A lone glycine, set among the bulkier side chains of a helix, leaves a hollow in the binding site of the target, a DUF4346 domain-containing protein from Cyanobacteriota. The surrounding surface is largely hydrophobic, with charged residues scattered along it. The starting design, a 71-residue minibinder, meets this site mainly through helix 2, with some help from helix 1.

Target sequence: MHKDLLLEDLTAIDHKLSQRYIDLDPKGYFIIYIDQNERLIYAKHFTNVINERGLAVDPETGQVIPVRGKVERTHTTVFSGRTAKELCIKIFEETPDCLVTFLDHAAYLGREFVRAEMALVSGKEYIQD

Starting binder sequence: MRRRREREELEDLEDMLRDFREFASFLEELIASGKGSKKLKRFFELVLGAEEVYTEEIREVRRRLRRRRRR

In silico complex, binder last:
């Protein structure tokens, strides 16, 4: 019981820690969504500013950004692709600088792009994790 | 009938995974040749993340196909 609980707890804790680094990346963050009619995956990039309480704020308004929803903010760049691979290539080719600080954030984007593609293929709703 | 759709899904997923693996190998070669910029290494991690999801989904589809053989 103790070892089984520890393994599951460590996995859940690891996911939460990775998500926090993703949400607070100094280079910014991505809002990912799909358009079923156009059959496109979109990735919008936004800047981050981290306030003294460790919360991400909109640099223009200073308001705390809700991490888990679509937010009407000025994005820096919008990428789109018909597949996860196309989106990955566009981001790599069209950005001379890195858009992410952490390797875990990059891996997260790869995972989310494929999850979004699978939602398009299956006709299901995509919700960014 | 639905078994045929799942076999087509599996083939599509396997093709997409193969495509990503070839891409990952290309990036790995660039990094090994001394072109391992911070951007390139992060892009490689992104591709590895994508591979992980394809691999997990292929495993799940294969599991569903195995269950249906039980008849």
């Amino acid at each position: 019981m103790h070892k089984d609980l520890l393994l599951e707890d460590l996995t859940a804790i690891d996911h939460k820690l990775s998500q926090r680094y993703i949400d607070l990346d100094p280079k910014g963050y991505f809002i990912i969504y799909i358009d079923q009619n156009e059959r496109l995956i979109y990735a919008k990039h936004f800047t981050n500013v981290i306030n003294e309480r460790g919360l991400a704020v909109d640099p223009e308004t200073g308001q705390v950004i809700p991490v888990r929803g679509k937010v009407e903010r000025t994005h820096t760049t919008v990428f789109s692709g018909r597949t996860a691979k196309e989106l990955c290539i566009k981001i790599f080719e069209e950005t001379p600088d890195c858009l992410v600080t952490f390797l875990d954030h990059a891996a997260y984007l790869g995972r989310e792009f494929v999850r979004a593609e699978m939602a398009l293929v299956s006709g299901k709703e995509y919700i960014q994790d | 009938m639905r078994r045929r759709r799942e076999r087509e899904e599996l083939e599509d997923l396997e093709d997409m995974l193969r495509d990503f693996r070839e891409f990952a190998s290309f990036l790995e070669e660039l990094i090994a040749s001394g072109k391992g910029s911070k951007k390139l290494k992060r892009f490689f991690e992104l591709v590895l993340g994508a591979e992980e999801v394809y691999t997990e989904e292929i495993r799940e589809v294969r599991r569903r196909l195995r269950r249906r053989r039980r008849r």

Binding has not been measured; every structure and effect here comes from a computed prediction. Each trial makes substitutions in the best design so far, called the parent, and is judged against it. Residues numbered up to 71 below belong to the binder, and all higher numbers to the target.

## Trial 1: K38N + L46W

Binder K38 only grazes target C98, whereas L46 nestles among target C88, A106, L109, G110 and F113. The K38N + L46W variant is predicted to lose much of its affinity for the target. No reliable bound arrangement emerges. The double ring of tryptophan may be too wide for this pocket, although an effect of K38N cannot be excluded.

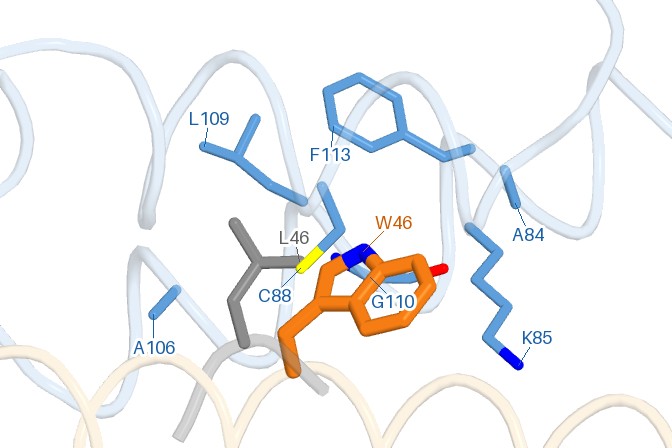
L46W near target C88, A106, L109, G110 and F113, with the old side chain gray, the new one orange and target residues blue. These views use one predicted model apiece and draw its polar contacts as dashes; the description keeps to bonds found in a majority of the models.

## Trial 2: F43Y + E45Q

Binder F43 rests on target C88 and F92, and E45 on L103. What F43Y + E45Q produces is tighter predicted binding, and the variant becomes the parent. Both new side chains keep the same partners, while binder F23 loses touch with target I89. The contacts do not explain the gain, though removing a charge beside a leucine could help.

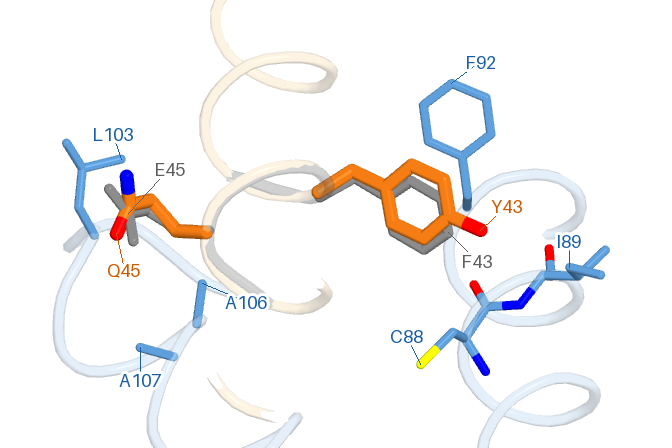
F43Y + E45Q beside target C88, F92 and L103.

## Trial 3: A50Q + E52D

Binder A50 sits against target G110, and E52 forms a salt bridge with R111. With A50Q + E52D, computed binding goes down sharply, and the binder cannot be placed with confidence. Glycine lets helices approach closely, so a long, polar glutamine may not fit opposite it. The shorter aspartate might also fall short of R111.

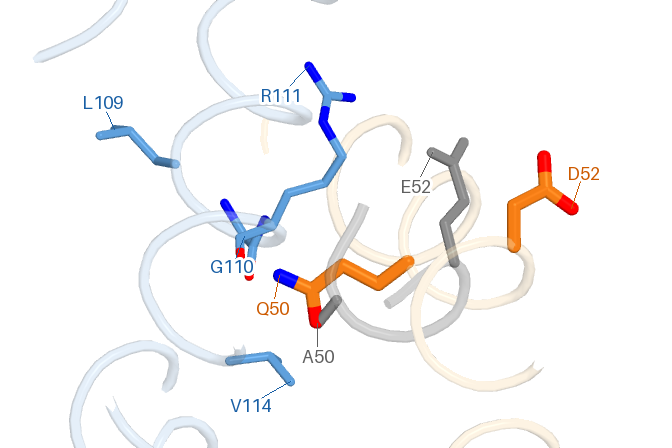
A50Q + E52D, overlaid on the parent's pose, near target G110 and R111.

## Trial 4: E9I + R42A + V61L

Binder E9 and V61 have no lasting target contacts. R42 lies along target C98, V100, T101 and L103, hydrogen bonding to the T101 backbone. In the E9I + R42A + V61L mutant, modelled binding is enhanced, and all three substitutions are carried forward.

I9 now meets target V121, A42 just brushes the surface, and L61 stays clear. Binder L13 takes over target M118 from V53 and Y54, Y54 settles against E117, and E52 loses its salt bridge. New hydrophobic contact along helix 1 is a plausible cause, but no substitution is tested alone.

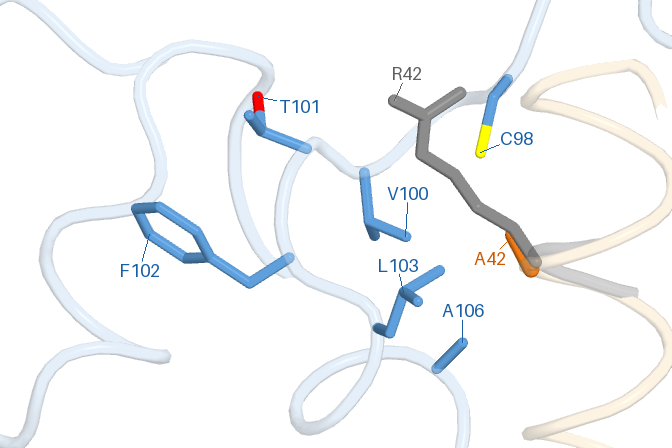
R42A beside target C98, V100, T101 and L103.

## Trial 5: D12Y + F23K

Neither D12 nor F23 of the parent touches the target consistently. The D12Y + F23K variant is a keeper, predicted to bind better, and becomes the parent. Y12 lies against target E117 and hydrogen bonds to it, while K23 forms a salt bridge with E93. Binder R5 also reaches the V121 backbone, and L46 loses C88. Both new residues give a target glutamate a partner, so either could account for the gain.

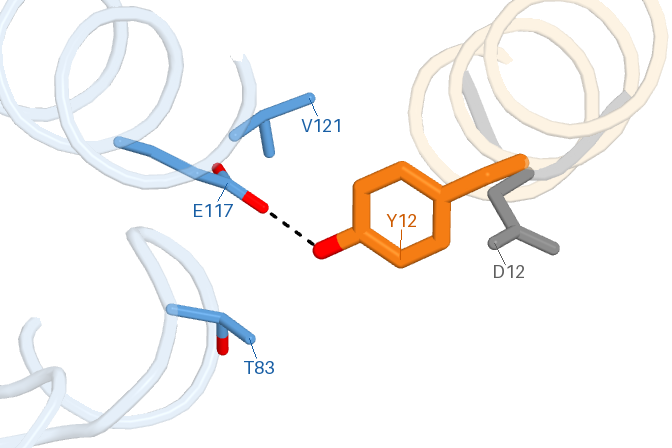
D12Y with target T83, E117 and V121.

## Trial 6: M16L + Y43G + Y54K

Binder M16 skims target E117. Y43 now contacts C88, F92 and E93, hydrogen bonding to the last, and Y54 contacts V114 and hydrogen bonds to E117. The M16L + Y43G + Y54K variant is expected to lose a great deal of affinity. Its placement is uncertain. Removing two interface rings probably costs too much packing, and glycine may also destabilize helix 2.

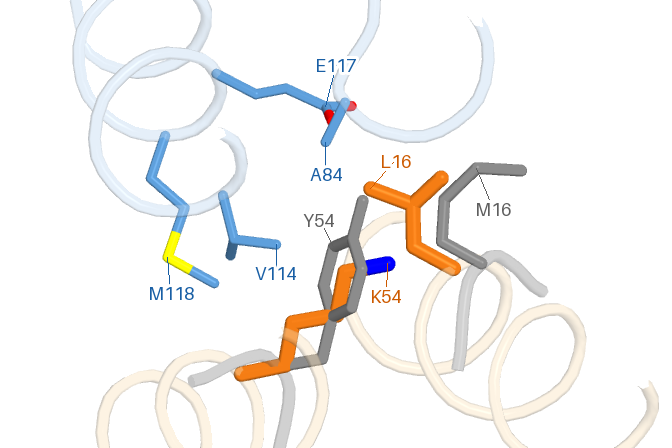
Y54K + M16L near target V114, E117 and M118.

## Trial 7: R5K + A42L

Binder R5 hydrogen bonds to the backbone of target V121, and A42 touches V100. What R5K + A42L produces is essentially unaltered predicted binding, so the parent stays. L42 spreads over target V100, F102, L103 and A106, but K5 disengages and binder K39 loses its backbone bonds to F92 and D97. The gains and losses may cancel.

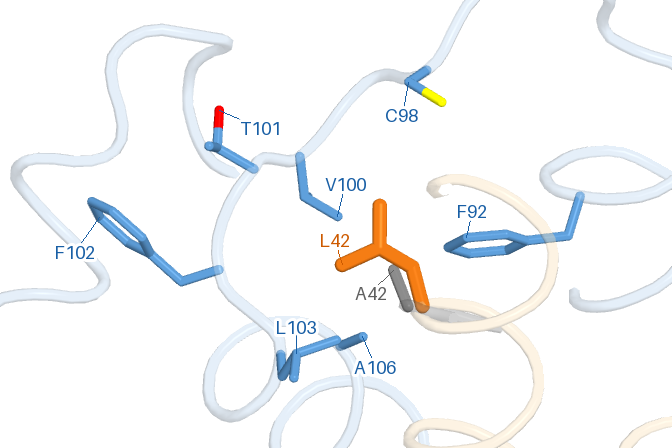
A42L among target V100, F102, L103 and A106.

## Trial 8: R5M + L46F

Binder R5 holds the backbone of target V121, while L46 lies among F92, A106, L109, G110 and F113. With R5M + L46F, computed binding stays put, as does the parent. M5 has no stable partner, and F46 keeps the leucine's neighbors and adds C88. The pocket apparently admits a single ring without clear benefit.

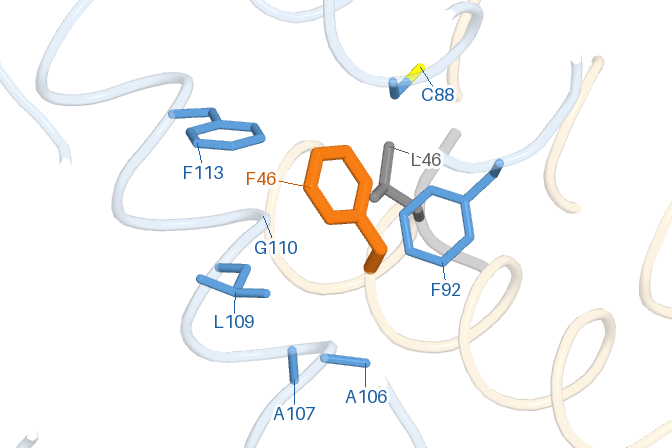
L46F among target C88, F92, G110 and F113.

## Trial 9: K39E + Y54R

Binder K39 hydrogen bonds to the backbone of target F92, T95 and D97, and Y54 engages V114 and E117. In the K39E + Y54R mutant, modelled binding is greatly diminished, and no dependable complex is found. Lysine suits the carbonyl oxygens exposed at the end of a helix, which glutamate would probably repel. Losing the Y54 ring may matter as well.

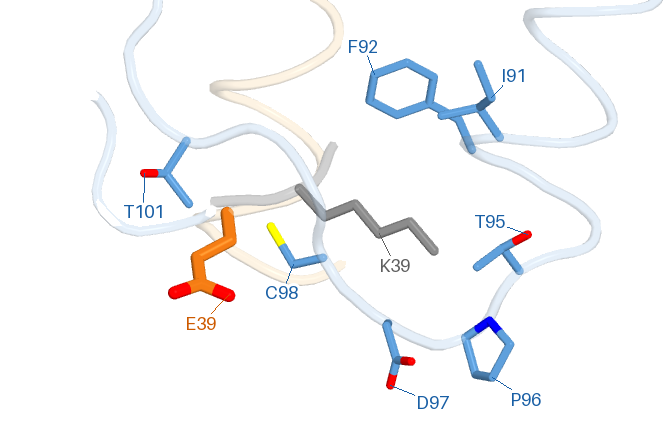
K39E, overlaid on the parent's pose, near target F92, T95 and D97.

## Trial 10: Y12H + M16V

Binder Y12 hydrogen bonds to target E117, which M16 only grazes. The Y12H + M16V variant brings no predicted gain or loss and is set aside. H12 makes glancing contact with E117 and V16 has no steady partner, while binder R5 and F20 lose V121 and C88, respectively. The Y12 hydrogen bond therefore seems dispensable.

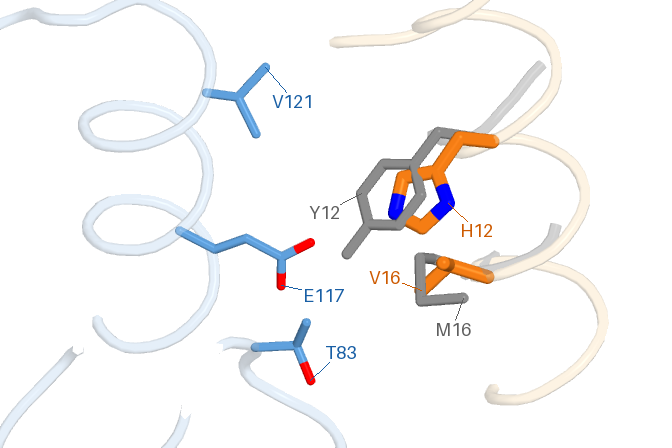
Y12H + M16V with target T83, E117 and V121.

## Trial 11: K39F + Y43R + E57M

Binder K39 grips the target backbone at F92, T95 and D97, Y43 covers C88, F92 and E93, and E57 leans on M118. The K39F + Y43R + E57M variant is predicted to suffer a large loss of affinity.

F39 still touches target F92 and C98, but the hydrogen bonds are gone. R43 forms a salt bridge with E93 and gives up C88, while M57 retains M118. As in trial 9, losing the lysine is a likely cause, though neither trial isolates it.

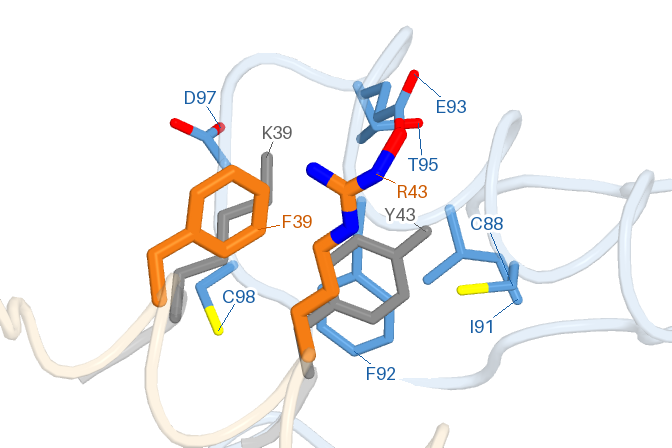
K39F + Y43R near target F92, E93, T95 and C98.

## Trial 12: M16H + L46Y

Binder M16 scarcely reaches target E117, and L46 occupies the pocket beside G110. What M16H + L46Y produces is much the same computed binding, leaving the parent in place. H16 meets target T83, Y46 hydrogen bonds to the A84 backbone, and binder K39 loses its bond to D97. The new bond may merely repay the cost of burying a hydroxyl.

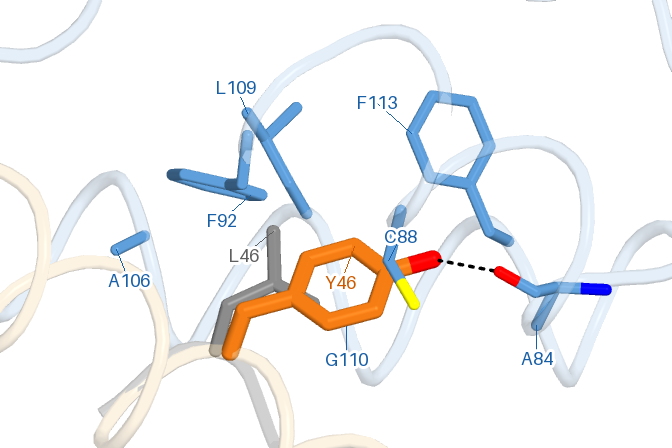
L46Y among target A84, C88, F92 and F113.

## Trial 13: F20N + Q45I

Binder F20 lies across target A84, K85 and C88, and Q45 touches L103. With F20N + Q45I, predicted binding holds level, and the parent is retained. N20 leaves the interface, while I45 contacts target L103, A106 and A107. Either the F20 ring contributes little or the isoleucine makes up for it.

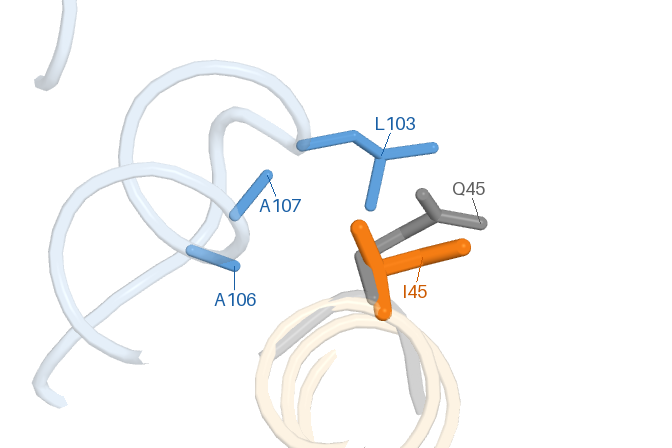
Q45I beside target L103, A106 and A107.

## Trial 14: I9W + Y43H

Binder I9 rests on target V121, and Y43 contacts C88 and F92 and hydrogen bonds to E93. In the I9W + Y43H mutant, modelled binding is preserved, and the parent stands. W9 spans target M118 and V121. H43 keeps F92 and E93 but loses C88 and the hydrogen bond, suggesting that a smaller ring can serve here.

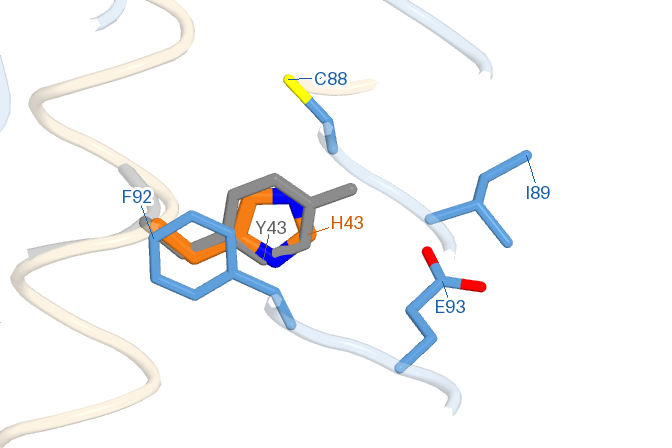
Y43H with target C88, I89, F92 and E93.

## Trial 15: F20V + Q45E + L46I

Binder F20 covers target A84, K85 and C88, Q45 meets L103, and L46 fills the G110 pocket. The F20V + Q45E + L46I variant offers neither gain nor loss in the prediction and is not adopted. V20 falls out of contact, E45 keeps L103, and I46 loses only F113. F20 again looks expendable, and the tolerated return of E45 weakens the charge explanation for trial 2.

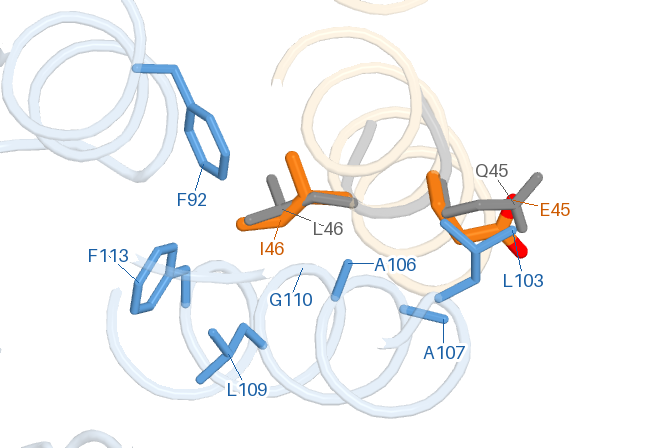
L46I + Q45E near target F92, L103, G110 and F113.

## Trial 16: L13A + Y43F

Binder L13 touches target M118, and the Y43 hydroxyl bonds to E93. The L13A + Y43F variant is expected to keep roughly the affinity of the parent, which remains. A13 still reaches M118, and F43 contacts C88, F92 and E93. The ring probably matters more than its hydroxyl, although new contacts from binder I9, Y12 and Y54 may compensate.

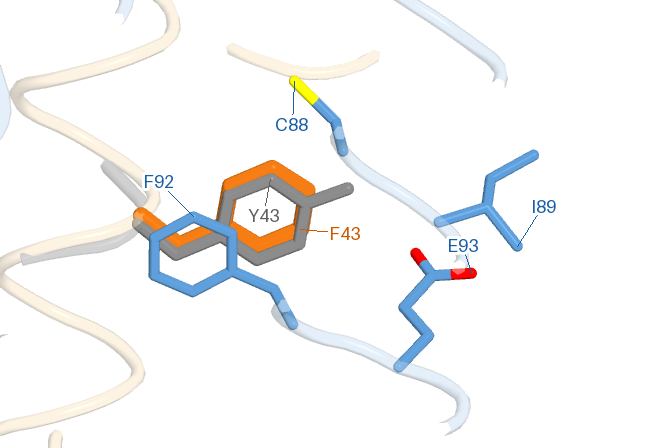
Y43F beside target C88, F92 and E93.

## Trial 17: R5A + V53I

Binder R5 bonds to the backbone of target V121, and V53 sits against R111 and V114. What R5A + V53I produces is about the same modelled binding, so neither is kept. A5 loses the bond, and I53 extends to target R115. One extra carbon against a charged patch probably buries little more surface.

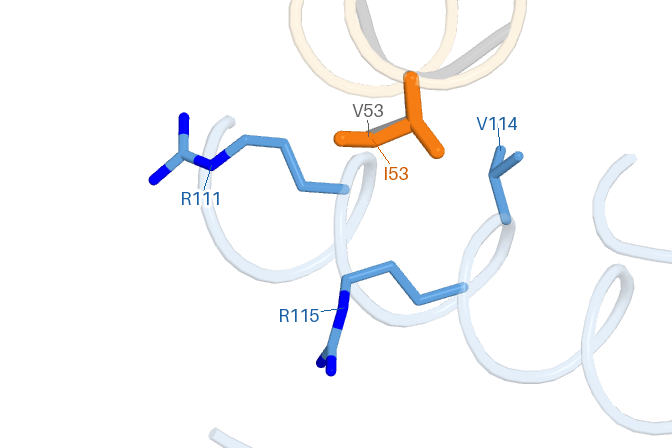
V53I with target R111, V114 and R115.

## Trial 18: R5E + A50V

Binder R5 reaches the backbone of target V121, and A50 faces G110. With R5E + A50V, predicted binding hardly moves, and the parent continues. E5 has no lasting contact, while V50 touches G110 and V114. There seems to be room for a small branched side chain opposite the glycine.

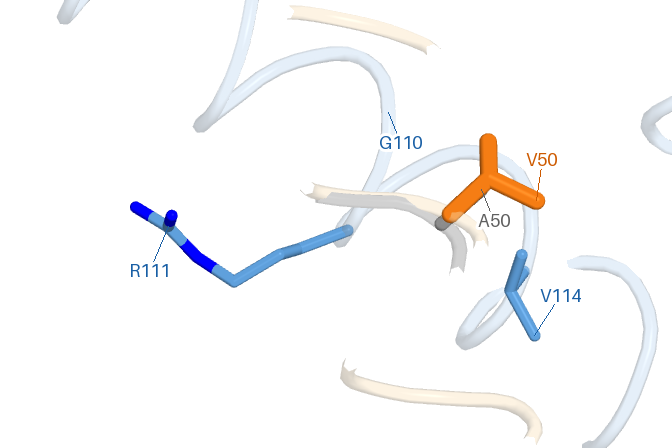
A50V near target G110, R111 and V114.

## Trial 19: A42S + Q45R

Binder A42 contacts target V100, and Q45 contacts L103. In the A42S + Q45R mutant, computed binding is preserved, and the parent is unchanged. S42 only skims the target, while R45 keeps L103 and forms a salt bridge with D104. Such a pair may add little because water competes for both charges.

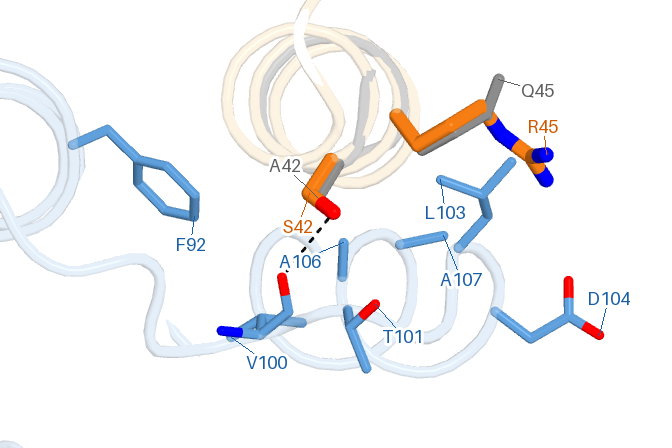
A42S + Q45R beside target V100, L103 and D104.

## What the target wants

The best design is the variant from trial 5, which carries E9I + D12Y + F23K + R42A + F43Y + E45Q + V61L. It is predicted to bind far better than the start, with a confidently modelled interface.

Final binder sequence: MRRRREREILEYLEDMLRDFREKASFLEELIASGKGSKKLKAYFQLVLGAEEVYTEEIRELRRRLRRRRRR

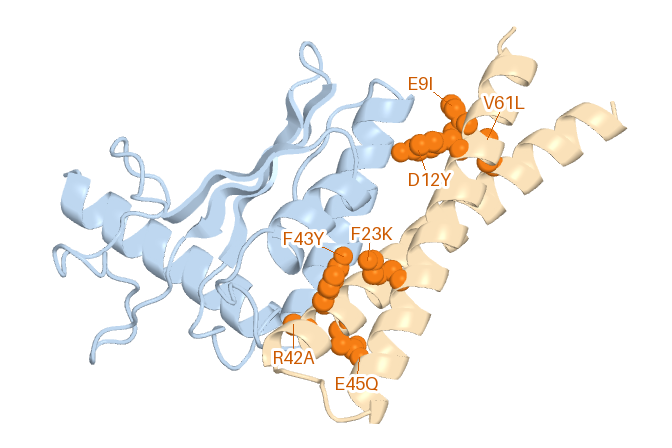
The whole final complex, with the target pale blue, the binder pale orange and side chains that differ from the start as orange spheres.

The predictions favor an interface carried by binder helix 2. It offers lysine at 39 to the target backbone at F92, T95 and D97, and a ring at 43 to F92. Position 46 fills the pocket beside G110 with leucine, isoleucine, phenylalanine or tyrosine, and position 50 stays small, as alanine or valine. V53 and Y54 cover target V114, with Y54 also bonding to E117.

On helix 1, the favored design puts hydrophobic residues at 9 and 13 against target V121 and M118, with Y12 at E117 and K23 at E93. In its model, binder D19 and E52 also form salt bridges with K85 and R111. Binder positions 5, 12, 16, 20, 42 and 45 tolerate change, and added contacts alone do not ensure better predicted binding.

The predictions argue against replacing K39 or Y54, removing the ring at 43, or placing tryptophan at 46 or glutamine at 50. Each warning is an inference, because each of these substitutions is tested only alongside others.